# Reading a minibinder interface, mutation by mutation

Our starting design is a 64-residue minibinder that rests two helices and an N-terminal loop against its target, a conserved Pseudonocardiaceae protein with a Zn-ribbon-like motif.

Target: MPDPSAAARLVEAFANTVDVELGTDELAEPDDLGAWLRDQGLLGEDAPVGAADHDDALRLRDGIRERLGLHVGDEPRAGLLAAANNVLRRLPVLVVVDGDAVLAAEPGLSPVRRALAALGLAWAELVITGDATRLKRCAEHSCAWVFWDTSKNRSRRWCSMRVCGNRNKARRFAARRRSAEPES

Starting design: NFKFNFSPLSKEEYEALEEEFKKMRKKLKEMKDAGDTKSEEYKELKKKFRHYAQKLDYYEYSLQ

This is the structural model for those sequences.
């Protein structure tokens, strides 16, 4: 059973900064983004976070979450995917091969833009390695939590069978029971 | 932060976690029935509940 890479864990954490079921967002304001990036080790204590940086972070998150939810089968929201790619185009990275290959954010970017570039690098790594087919947004629309699919065939649809899978089973069972029971 | 935990559990750890999961489910239902779904306590418990559900599922899945 494959364990998620460091890149997969970072992207999962970023995608799960929004919680659809609870109606919360860890990145609600620019200062919240700053705090989250510092907690991930991506930003220094004194680095400012602007409104434009915040907007771009949310666009990146939304596009990643859309891509991770393609397995659900809904009509893809191409605008979200495109908006995230537009953010990535403004986050240049360098390739330096000097013993060990190094991919790093352009040093001329502000500290917060370098942190966003690190998220973009982690995301690109998932796509390149194929791990983006294991990192998934839950198929239960009221949940939409992002999880790592550990199944051999990459076939899981829900973040937890015992919670979200059971909601689906319970709804189907109740519907069959209503159809089979007298309505007196 | 309640992130994915991919560390394997022992059978004893699994059984203890399952018991805690049941208690959390009951507490969450009680808080929801009382209208207490906006408190930090409810939110943190819900996140822990989700995390435990995922750990339990991964244990059961790893046996296959």
């Amino acid at each position: 059973m494959p364990d998620p890479s460091a890149a997969a864990r970072l992207v999962e954490a970023f995608a799960n900064t929004v919680d659809v079921e609870l109606g919360t967002d860890e990145l609600a304001e620019p200062d919240d983004l700053g705090a989250w990036l510092r907690d991930q080790g991506l930003l220094g204590e004194d680095a400012p976070v602007g409104a434009a940086d915040h907007d771009d972070a949310l666009r990146l998150r939304d596009g990643i979450r859309e891509r991770l939810g393609l397995h659900v089968g809904d009509e893809p929201r191409a605008g979200l995917l495109a908006a995230a790619n537009n953010v990535l185009r403004r986050l240049p990275v360098l390739v330096v091969v000097d013993g060990d290959a190094v991919l790093a954010a352009e040093p001329g970017l502000s500290p917060v833009r370098r942190a966003l570039a690190a998220l973009g690098l982690a995301w690109a790594e998932l796509v390149i390695t194929g791990d983006a087919t294991r990192l998934k947004r839950c198929a239960e629309h009221s949940c939409a939590w992002v999880f790592w699919d550990t199944s051999k065939n990459r076939s899981r649809r829900w973040c937890s069978m015992r919670v979200c899978g059971n909601r689906n089973k319970a709804r189907r069972f109740a519907a069959r029971r209503r159809s089979a029971e007298p309505e007196s | 932060n309640f992130k994915f935990n991919f560390s394997p559990l022992s059978k004893e750890e699994y059984e203890a976690l399952e018991e805690e999961f049941k208690k959390m489910r009951k507490k969450l239902k009680e808080m929801k029935d009382a209208g207490d779904t906006k408190s930090e306590e409810y939110k943190e418990l819900k996140k822990k509940f989700r995390h435990y559900a995922q750990k339990l599922d991964y244990y059961e899945y790893s046996l296959q």

The binder's second helix supplies most contacts, reaching from target D19, E21 and L22 to target S160 through V163. Its first helix also meets target R162 and V163, while its loop lies against target W148. All structures here are computed, so every effect on binding is a prediction rather than a measurement. Each variant is compared with the baseline, the best design so far.

## R50K

Problem: Binder R50 forms salt bridges with target D19 and E21 and lies against W145. Can lysine do this job?

Solution: The variant is a poorer predicted binder, with no reliable placement. Charge alone seems insufficient; arginine's broad, flat tip probably matters.

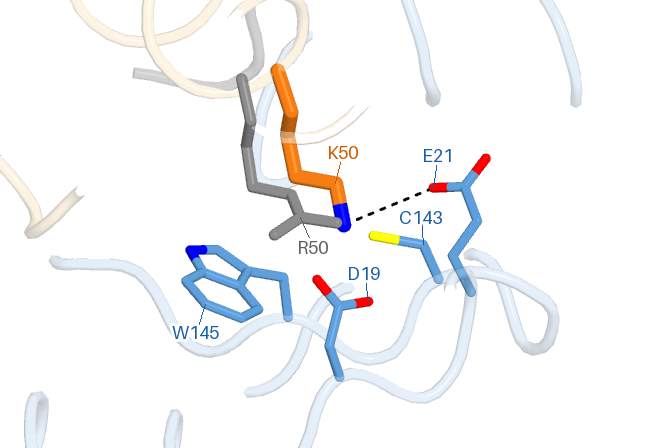
R50K beside target D19, E21 and W145, with the old side chain gray, the new orange and target residues blue. Here and below, any dashes link polar atoms that lie close in one sampled model; the discussion ignores those that don't recur across predictions.

## F6S and S62W

Problem: Binder F6, in the loop, contacts target P4, W148 and T150, while binder S62 has no steady partner. What if the first shrinks and the second grows?

Solution: The modelled interaction gets weaker. S6 loses its partners, and W62 only grazes target M1, probably too little to replace the loop's ring.

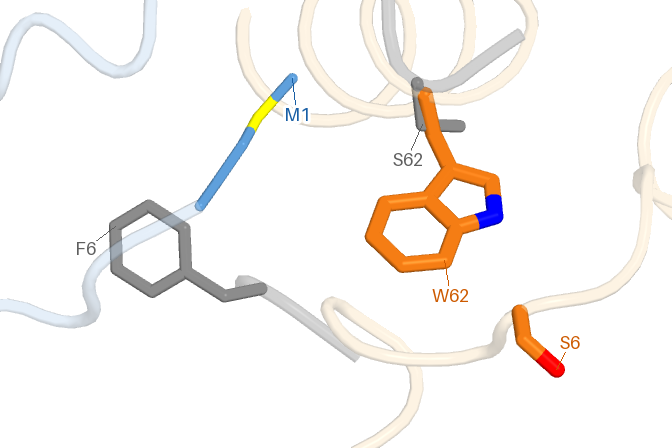
F6S and S62W with target M1, the old binder overlaid on the new pose.

## D57E

Problem: Binder D57, in the second helix, hydrogen-bonds to target S160 and the M161 backbone and pairs with R162. Does a longer acid matter?

Solution: Predicted binding is essentially unchanged, so D57 stays. E57 keeps only the backbone bond; a new contact between binder Y58 and target M1 may compensate.

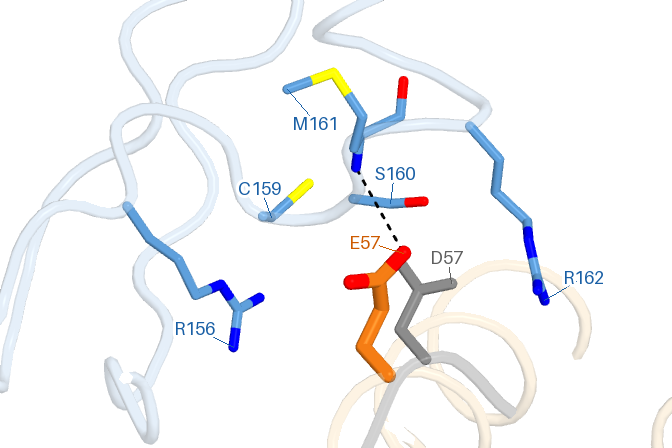
D57E beside target S160, M161 and R162.

## D57E and Y58L

Problem: Binder Y58 rests on target T150. What if it becomes leucine while D57 lengthens again?

Solution: The modelled interface deteriorates sharply, leaving no trustworthy pose. Since D57E alone is tolerated, losing the ring is the likely cause, by itself or combined with the longer acid.

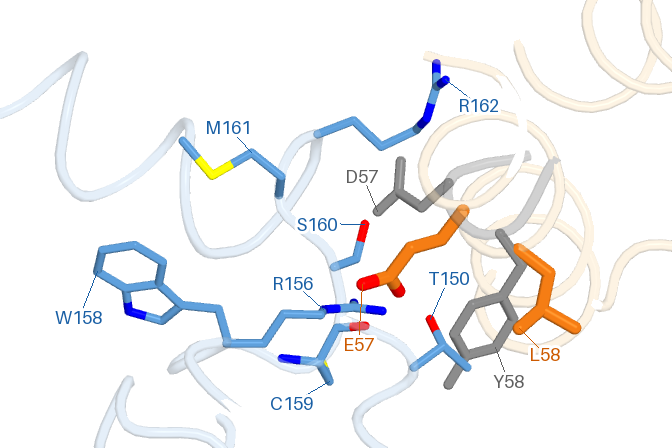
D57E and Y58L overlaid on the baseline pose near target T150, S160 and R162.

## N1D and Y61H

Problem: Binder N1 has no steady partner, and Y61 skims target M1, T150 and S151. What do aspartate and histidine bring?

Solution: Expected affinity stays about level, and neither is kept. D1 remains unengaged. H61 packs closer and bonds to target T150's backbone, perhaps offset by binder D57's lost packing against target S160.

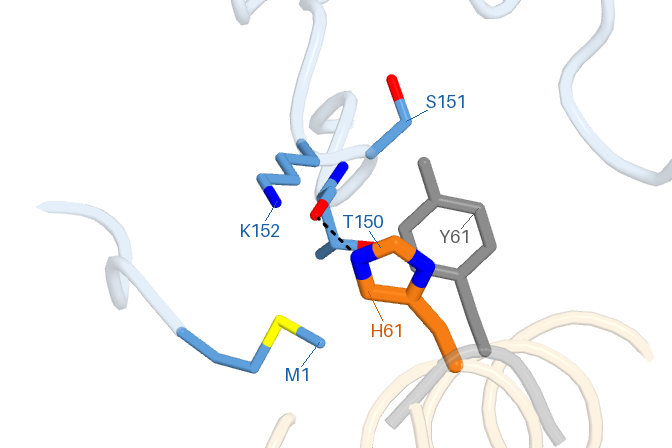
Y61H beside target M1, T150 and S151.

## F21L and Q64F

Problem: Binder F21, in the first helix, leans on target R162 and V163; terminal Q64 brushes target K152. How do leucine and phenylalanine fare?

Solution: This variant is predicted to bind more weakly. L21 hardly reaches target R162, and F64 stays peripheral. Lost packing probably outweighs a new bond from binder R25 to target R162's backbone.

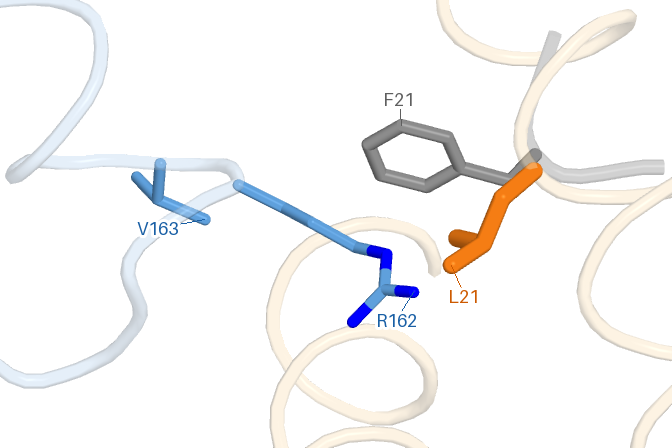
F21L beside target R162 and V163.

## A53E and E60H

Problem: Binder A53 sits against target R162, with which binder E60 forms a salt bridge. Can the acid move to position 53?

Solution: The pair is expected to reduce affinity greatly. No dependable pose emerges. Glutamate may crowd a space suited to alanine, though neither mutation is tested alone.

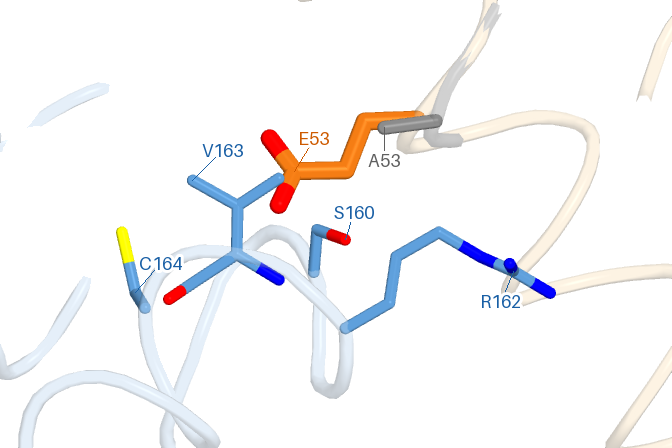
A53E overlaid on the baseline pose near target S160, R162 and V163.

## E60V

Problem: What if binder E60 alone changes, giving up its salt bridge with target R162 for a small hydrophobic side chain?

Solution: The modelled interaction gets stronger, and E60V enters the baseline. V60 only grazes target R162. Binder Y58 gains target M1, while binder F4 and A53 lose some packing. These contacts do not readily explain the gain.

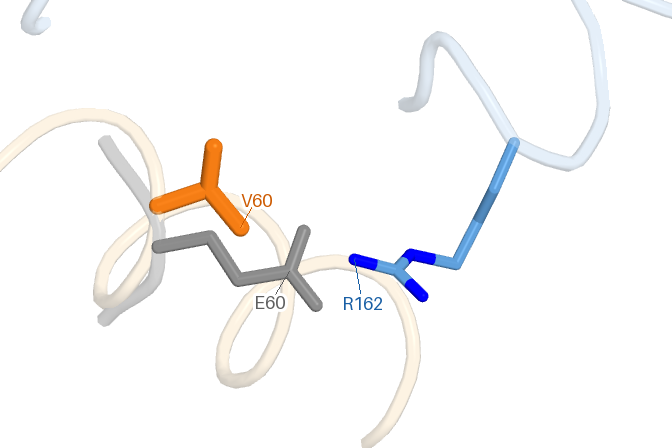
E60V beside target R162.

## Q54G, L56F and Y61H

Problem: Along the binder's second helix, Q54 brushes target W145 and C159, L56 meets target R162, and Y61 now contacts target S151 and R156. What follows from changing all three?

Solution: We get a far poorer predicted binder, whose placement is uncertain. Glycine may loosen the helix, or phenylalanine may crowd target R162; the effects cannot be separated.

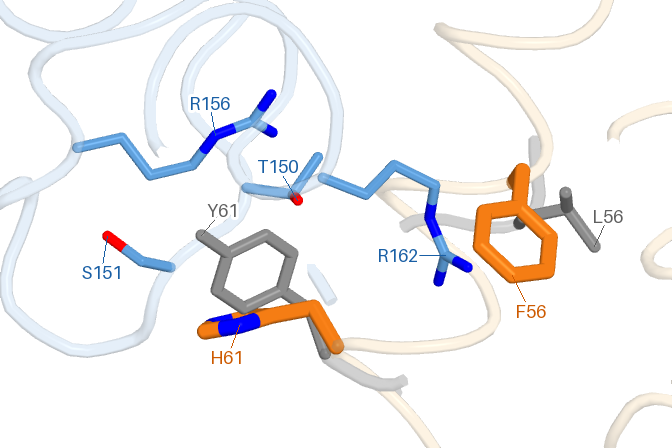
Y61H and L56F overlaid on the baseline pose near target S151, R156 and R162.

## F49Y and V60E

Problem: Binder F49 lies against target V163, and V60 skims target R162. What if we add a hydroxyl and restore the acid?

Solution: The modelled interface deteriorates. Y49 keeps its contact and the salt bridge returns. Reversing E60V plausibly accounts for the loss, leaving tyrosine's effect unclear.

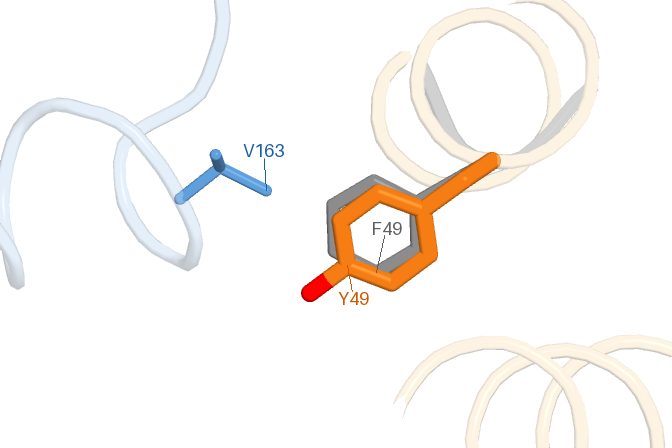
F49Y beside target V163.

## F6Y, K43I and Y61E

Problem: Binder F6 touches target P4 and W148, K43 touches target L22 and T24, and Y61 touches target S151 and R156. How does this trio of mutations fare?

Solution: The variant is predicted to bind more tightly, and all three carry forward. Y6 preserves its packing, and I43 retains target L22. E61 hydrogen-bonds to target T150 and the S151 backbone and pairs with R156, despite nearby acidic D149. That network plausibly helps, but is not tested alone.

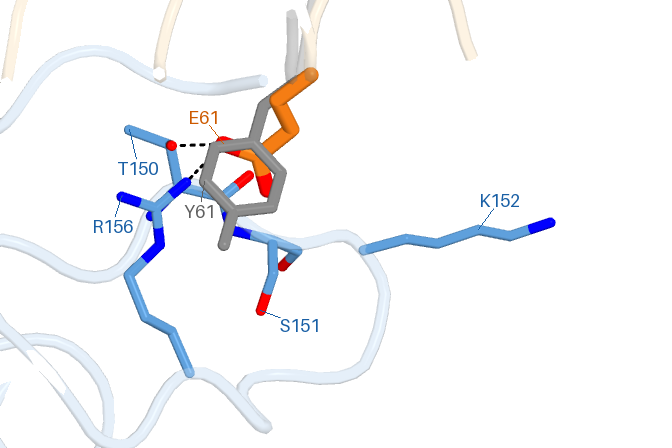
Y61E beside target T150, S151 and R156.

## N1S and K46H

Problem: Binder N1 now grazes target E26. Binder K46 contacts target L22 and pairs with E21, but sits near positively charged R167. What do serine and histidine change?

Solution: The modelled interface improves, so both join the baseline. S1 brushes target N16 and W145. H46 keeps the packing without the salt bridge, and binder R50 also loses its bridge to target E21. Mostly neutral histidine may relieve repulsion from target R167.

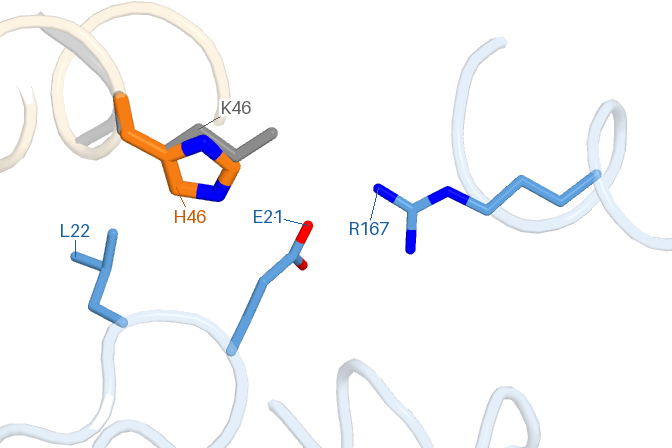
K46H beside target E21, L22 and R167.

## F21W and H51Y

Problem: Binder F21 contacts target R162 and V163, while binder H51 has no lasting partner. What happens with larger rings?

Solution: Together they are expected to enhance affinity, and both are kept. W21 retains target R162 but not V163; Y51 stays unengaged. New hydrogen bonds link binder Y14 to target R162 and binder Y58 to target W148's backbone, suggesting a subtly better fit.

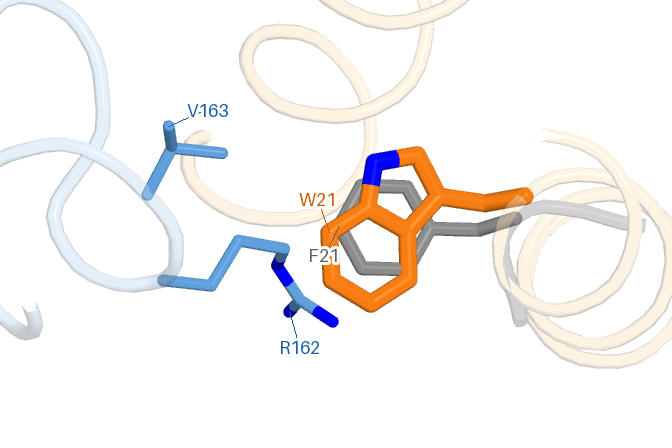
F21W beside target R162 and V163.

## F4Y and L56V

Problem: Binder F4 now only skims target E12, and L56 rests on target R162. What about tyrosine and valine?

Solution: The modelled interaction gets weaker. Y4 brushes target R9 and E12, and V56 keeps its partner, but the bonds just gained by binder Y14 and Y58 disappear. Shorter, less helix-friendly valine may alter the fit.

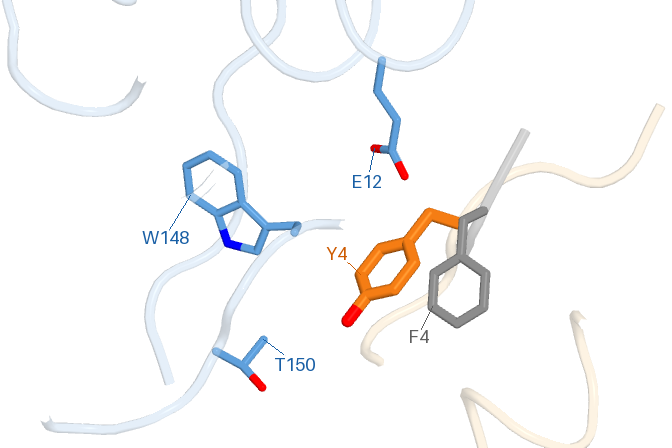
F4Y beside target E12, W148 and T150.

## F2Y, Y6M and R50H

Problem: Binder F2 has no steady partner. Y6 contacts target P4 and W148 and now bonds to E12, while R50 engages target D19 and W145. What does replacing all three do?

Solution: The variant is predicted to bind far more weakly. The binder shifts: Y2 stays unengaged, M6 keeps only target P4, and H50 only target W145. Losing both the loop's ring and arginine's salt bridge probably outweighs new contacts elsewhere.

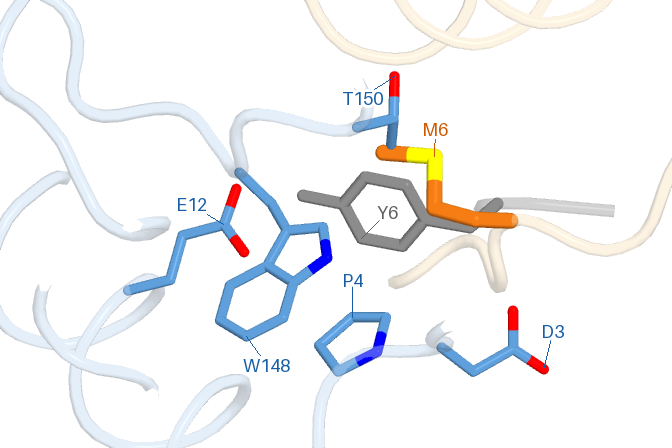
Y6M beside target P4, E12 and W148.

## What this target wants

The best design carries N1S, F6Y, F21W, K43I, K46H, H51Y, E60V and Y61E, and is a far better predicted binder than the start.

Final design: SFKFNYSPLSKEEYEALEEEWKKMRKKLKEMKDAGDTKSEEYIELHKKFRYYAQKLDYYVESLQ

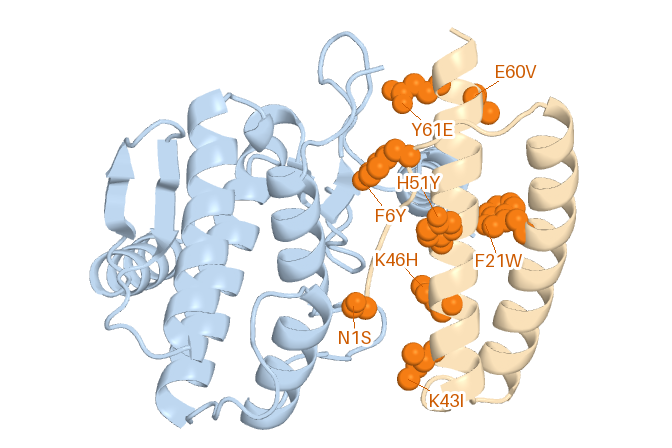
The final complex, with the target pale blue, the binder pale orange and mutated side chains as orange spheres.

The predictions favor surrounding target R162 with a large aromatic at binder position 21, small A53, aliphatic L56, hydrogen-bonding Y14 and acids at 18 and 57. At binder position 60, however, they prefer valine to another acid.

Elsewhere they favor binder aromatics at 6 and 58 near target W148 and at 49 against target V163, plus arginine at 50 for target D19 and W145. Binder H46 appears to suit target E21 and L22, and binder E61 target T150, S151 and R156, though both arrive alongside other mutations.

The models argue against replacing binder R50 and, less directly, against removing rings at 6, 21 or 58, enlarging A53, or putting glycine in the second helix.